The binder covered a surface made mostly of β-strands on its target, a NUDIX domain-containing protein from Bacillales. These strands offered backbone groups for hydrogen bonding, alongside aliphatic, aromatic and charged side chains.

Target sequence: MIRTVSLCVIRRGEELLLEEFFDEDVGITYYRPIGGTVEYGESSKITVIREVKEEIDADISEPILIGIIENIFNYQDQIGHENDFIYEAELNL

Starting minibinder, 85 residues: MKTKYIFIKIEPGSGLATLVAFVNGAVYEGDDDIEVEIDIEYNEEEDLFDVDLTVTDEDGEELLSSYTKVDLTEELKKEIIEELN

The binder's first strand and the following loop ran along target residues E14 to E20, a middle loop paired with target T29 and Y31, and the region around its fourth strand followed target I66 to N74. The structures, and the effect of every substitution, were computed rather than measured. Each round modified the template, meaning the best design so far.

## Round 1: positions 4, 24 and 29

The substitutions K to R at position 4, N to L at position 24 and E to M at position 29 together left predicted binding about the same. R4 kept its backbone hydrogen bond to target E20 and added a salt bridge. L24 made no stable contact, and M29 lost the glutamate's hydrogen bonds to target T29 and Y31. Gains and losses may have cancelled, and the starting design remained the template.

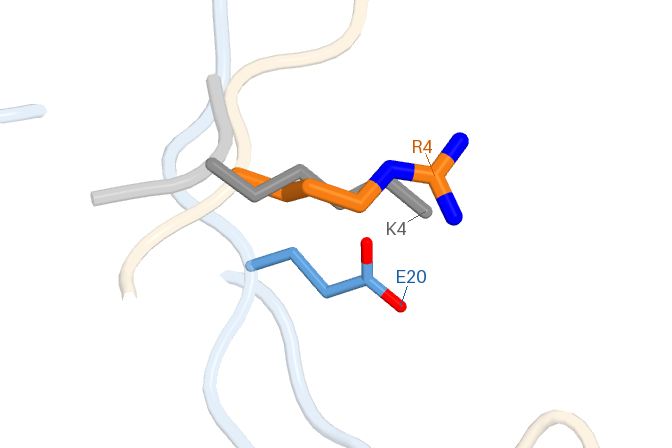
K to R at position 4 beside target E20, with the old side chain gray, the new one orange and the target residue blue. Only one of the repeated predictions is pictured each time, with dashes for its possible hydrogen bonds; a bond that most other predictions lack is treated as absent in the text.

## Round 2: position 73

With T to N at position 73, the binder was predicted to bind about as tightly as before. Both versions of this loop residue rested against target I66 and shared a backbone hydrogen bond with it, a link that needs no particular side chain. The template kept threonine.

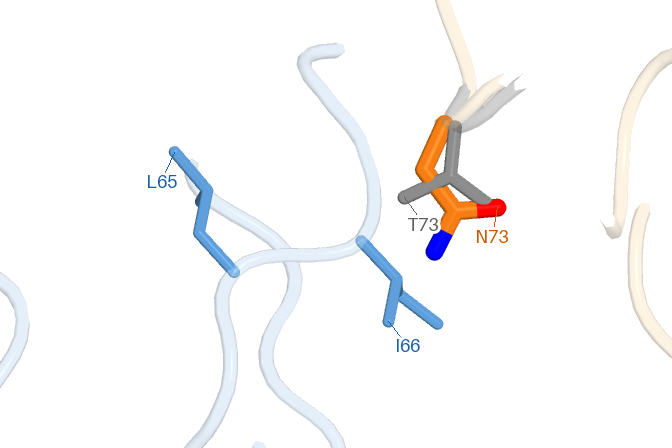
T to N at position 73, with target L65 and I66.

## Round 3: position 5

Changing Y to F at position 5, in the first strand, made little difference to predicted binding and was not kept. Removing the hydroxyl removed a hydrogen bond to target E55, but the ring still lay against target E19, I34 and I56. That hydrogen bond apparently contributed little.

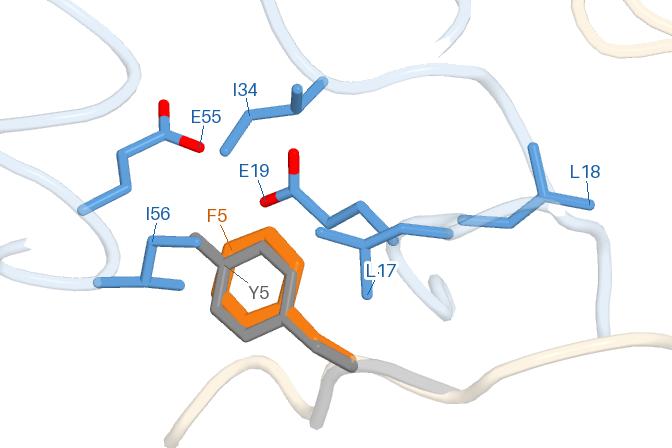
Y to F at position 5 among target E19, I34, E55 and I56.

## Round 4: position 24

Predicted binding held steady after N to Q at position 24, in the first helix. Asparagine had only grazed target N71, and the longer glutamine merely brushed target R32, N71 and F73. Neither amide seemed firmly engaged, and the template was unchanged.

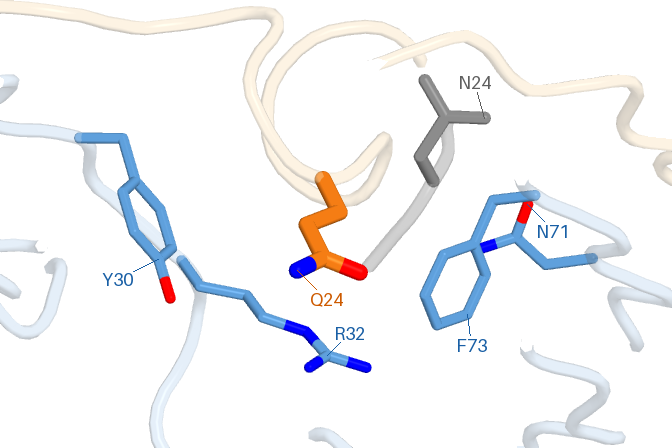
N to Q at position 24 near target R32, N71 and F73.

## Round 5: position 25

The substitution G to N at position 25 also gave similar predicted binding and was set aside. In this loop, glycine's backbone had hydrogen-bonded to target R32, whereas asparagine leaned against that arginine. One modest contact may simply have replaced another.

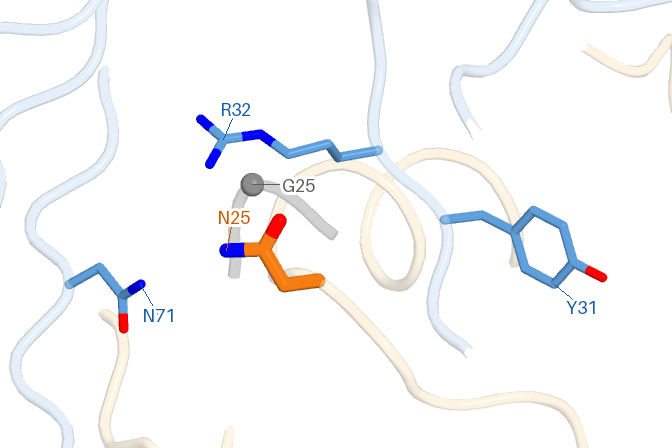
G to N at position 25 near target Y31, R32 and N71, with the old binder overlaid on the new pose.

## Round 6: position 6

Predicted binding hardly moved with I to V at position 6. Although one carbon smaller, valine preserved the first strand's backbone hydrogen bond to target L18 and its contact with target Y31. Both side chains are β-branched and suit strands, which probably explains the tolerance. Isoleucine stayed.

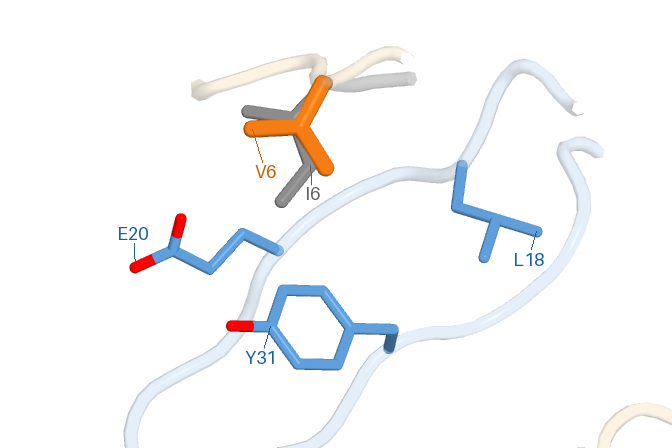
I to V at position 6, with target L18, E20 and Y31.

## Round 7: position 69

A binder with K to R at position 69 was predicted to bind much like the template and did not replace it. Arginine kept the fourth strand's backbone pairing with target E70 and added a salt bridge to it. Charged groups must shed water to pair, which may have offset the attraction.

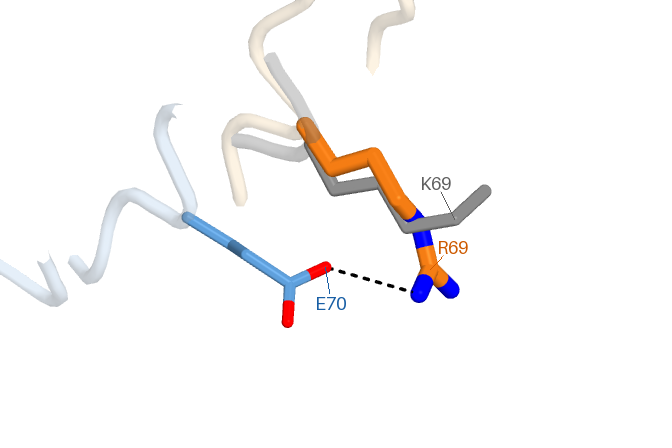
K to R at position 69 beside target E70.

## Round 8: position 7

After F to L at position 7, predicted binding was essentially unchanged. The loop phenylalanine had touched target R12, E15, L16 and L17, while leucine reached only E15. The contacts did not explain why this loss cost so little. The template retained phenylalanine.

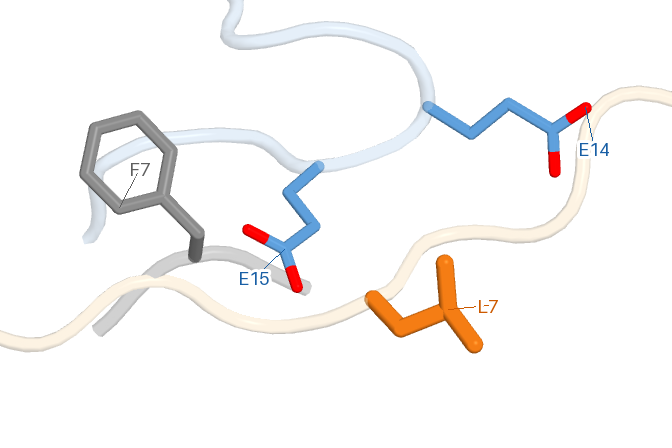
F to L at position 7 near target E14 and E15, with the old binder overlaid on the new pose.

## Round 9: position 22

With F to I at position 22, the binder was predicted to bind more tightly. From the first helix, phenylalanine had contacted target V9 and P33, whereas isoleucine settled against target I69 and I86. A compact, branched side chain may have fitted this hydrophobic patch more easily than a broad ring. This design became the template.

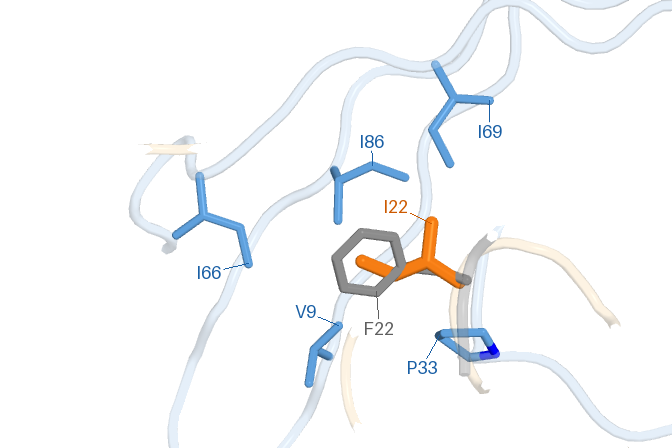
F to I at position 22 among target V9, P33, I69 and I86.

## Round 10: position 76

Predicted binding was weaker after L to S at position 76, in the second helix. Leucine had rested on target I66, but the small, polar serine made no lasting contact. Losing that hydrophobic cover probably outweighed the hydrogen bonds gained elsewhere, to target T29 and N71. Leucine was retained.

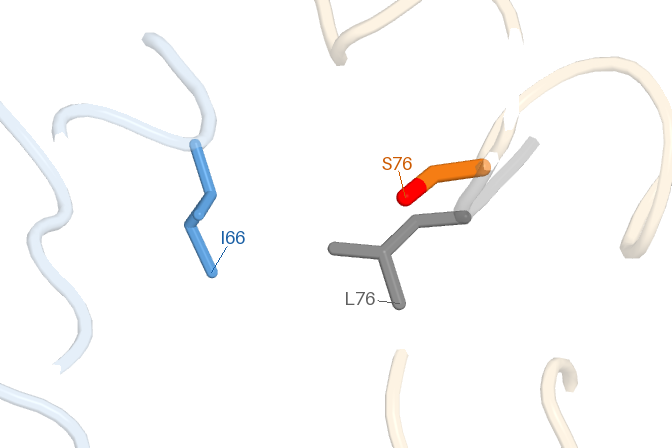
L to S at position 76 beside target I66.

## Round 11: positions 8, 22 and 69

Combining I to V at position 8, I to V at position 22 and K to R at position 69 left predicted binding level with the template. V8 made a backbone hydrogen bond to target L16, and R69 again formed a salt bridge with target E70. V22 touched target I69 and I86 as isoleucine had, consistent with that patch accepting compact aliphatic groups. None of the three was carried forward.

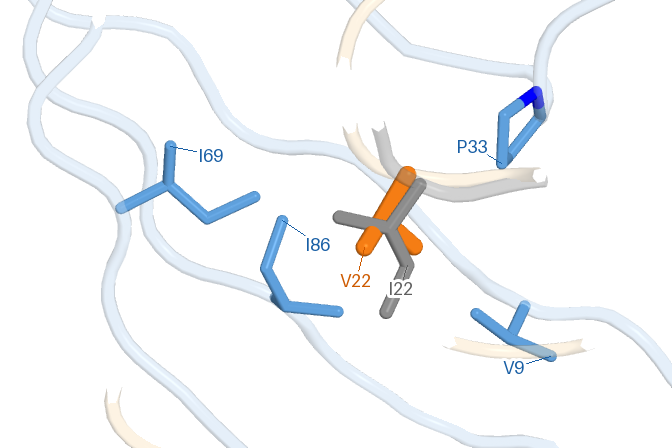
I to V at position 22 among target V9, P33, I69 and I86.

## Round 12: positions 5, 10 and 28

Together, Y to L at position 5, I to P at position 10 and Y to F at position 28 produced no clear change in predicted binding. Binder Y5 and I10 had only skimmed the target in this template. Now L5 met target E19, I34 and I56, and P10 met target L16, while the ring at position 28 moved from target Y31 to I28 and Y30. More contact brought no evident benefit, and the template stood.

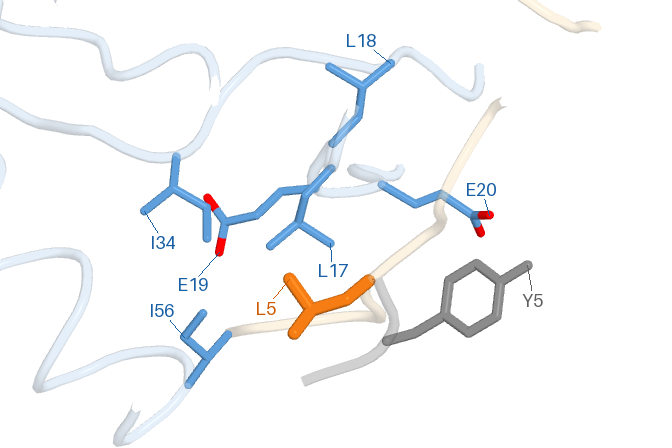
Y to L at position 5, with target E19, E20, I34 and I56.

## Round 13: position 68

The substitution T to Q at position 68, in the fourth strand, made predicted binding stronger. Glutamine still lay against target I69 and N71 but lacked threonine's hydrogen bond to N71. Binder S66 bonded to that asparagine instead, giving up its contact with target F73. The rearranged polar groups may have fitted better, although the contacts alone did not establish why. Q68 joined I22 in the template.

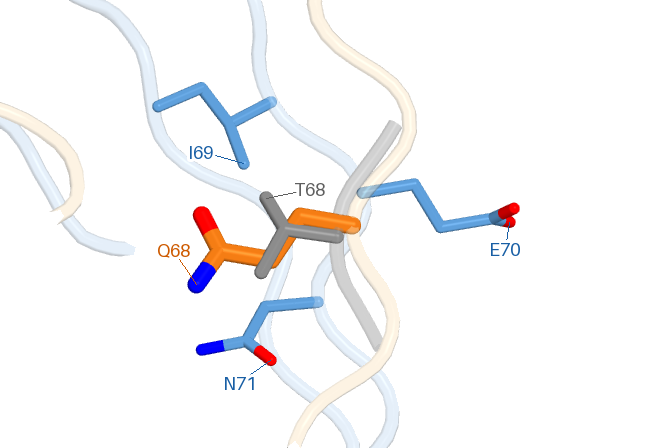
T to Q at position 68, with target I69, E70 and N71.

## Round 14: position 27

Changing V to I at position 27 neither strengthened nor weakened predicted binding appreciably. Either side chain sat against target Y31 from the middle loop, and the extra carbon found no new partner. Valine stayed.

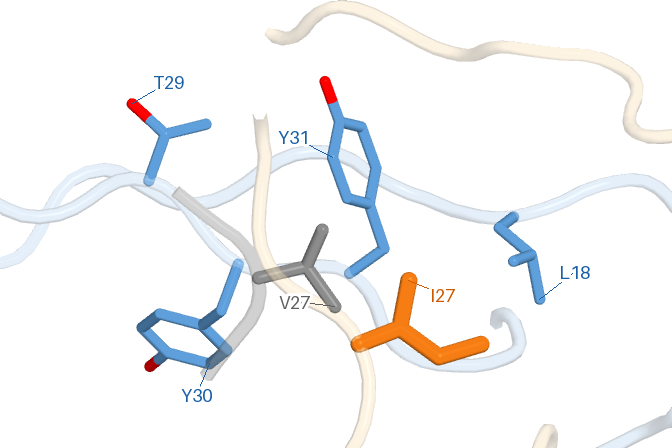
V to I at position 27 near target L18, T29, Y30 and Y31.

## Round 15: positions 10, 64 and 66

A design carrying I to R at position 10, L to Y at position 64 and S to K at position 66 was predicted to bind more weakly and was dropped. R10 preserved the contacts with target E14 and L16, and Y64 those with target F73 and Y75. K66 lay against target F73 and lost serine's hydrogen bond to target N71, which bonded to binder Q68 instead. This reversal of the round 13 arrangement may have mattered, but no single substitution could be blamed.

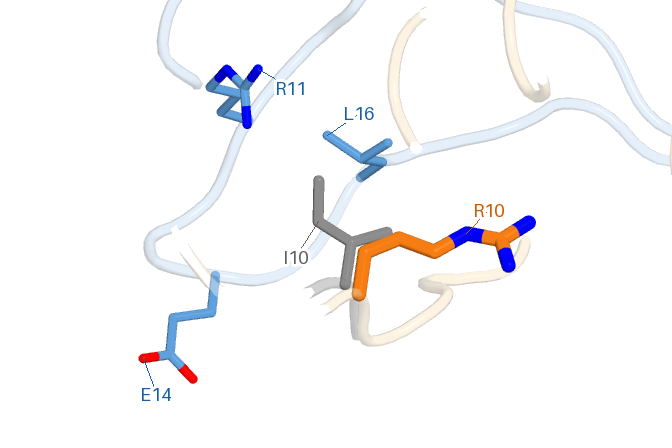
I to R at position 10, with target R11, E14 and L16.

## Round 16: position 5

Predicted binding stayed about the same with Y to W at position 5. Tyrosine had touched target L17, E19 and I56, whereas the larger indole spread over target I10, R11, R12, E15, L16, L17 and L91. The first strand shifted register, with binder K2 replacing K4 as the backbone partner of target E20, and binder I6 losing its bond to target L18. Broader packing may have been balanced by the altered pairing, and the template was left as it was.

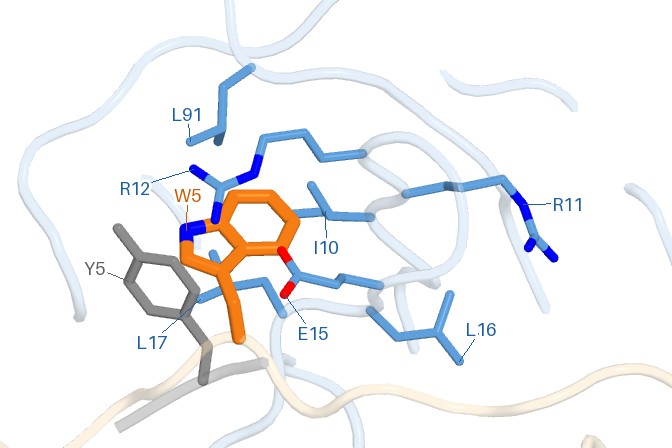
Y to W at position 5 near target I10, R12, E15, L17 and L91, with the old binder overlaid on the new pose.

## Round 17: positions 5, 7 and 73

With Y to W at position 5, F to K at position 7 and T to N at position 73, the binder was predicted to bind more tightly, and all three were kept. W5 occupied the same broad patch as in round 16, again with a shifted strand. K7 exchanged phenylalanine's contacts with target R12, E15, L17 and L91 for a salt bridge to target E14. N73 kept the backbone bond to target I66 and added a hydrogen bond to the backbone of target L65.

Tryptophan had taken over the surface that phenylalanine once covered, so lysine may have suited the new, acidic neighbor of position 7. W5 alone had been neutral, as had N73 on an earlier template, but K7 was never tried alone, so the gain belonged to the combination.

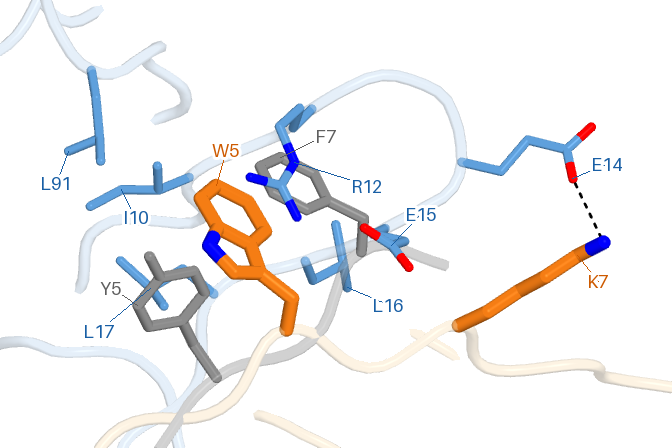
Y to W at position 5 and F to K at position 7 near target R12, E14, E15, L17 and L91, with the old binder overlaid on the new pose.

## The final design and the target's preferences

The round 17 design was the best overall. Carrying W5, K7, I22, Q68 and N73, it had a confidently modelled interface and was predicted to bind far more tightly than the starting design.

Final sequence: MKTKWIKIKIEPGSGLATLVAIVNGAVYEGDDDIEVEIDIEYNEEEDLFDVDLTVTDEDGEELLSSYQKVDLNEELKKEIIEELN

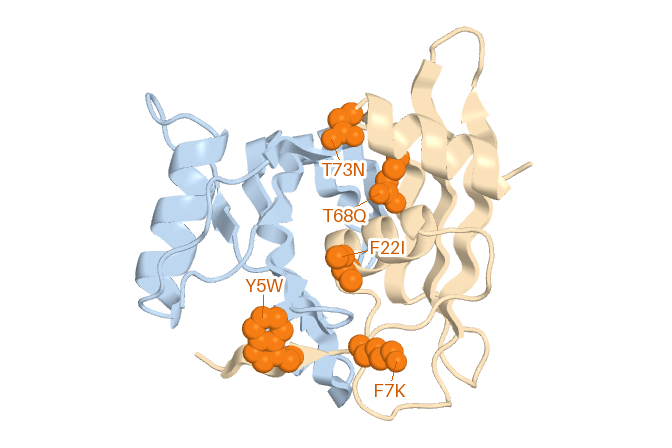
The whole final complex, with the target pale blue, the binder pale orange and the side chains that differ from the start as orange spheres.

The predictions favored a binder that paired its backbone with three stretches of the target. Binder positions 2, 4 and 6 met target E20, L18 and L16, positions 27 and 29 met target Y31 and T29, and alternate positions from 65 to 73 followed target N74 back to I66.

On that framework, they favored a compact, branched hydrophobic residue at position 22, facing the patch of target V9, P33, I69 and I86, and leucine at position 76 against target I66. Beside target N71, glutamine was preferred to threonine at position 68, with serine at 66 supplying a hydrogen bond. A large aromatic ring at 5, a positive charge at 7 and an amide at 73 were favored as a set.

Conservative swaps at positions 6 and 27 and an added salt bridge to target E70 offered no predicted gain. The predictions argued against phenylalanine at 22, a small polar residue such as serine at 76, and the combination of binder R10, Y64 and K66.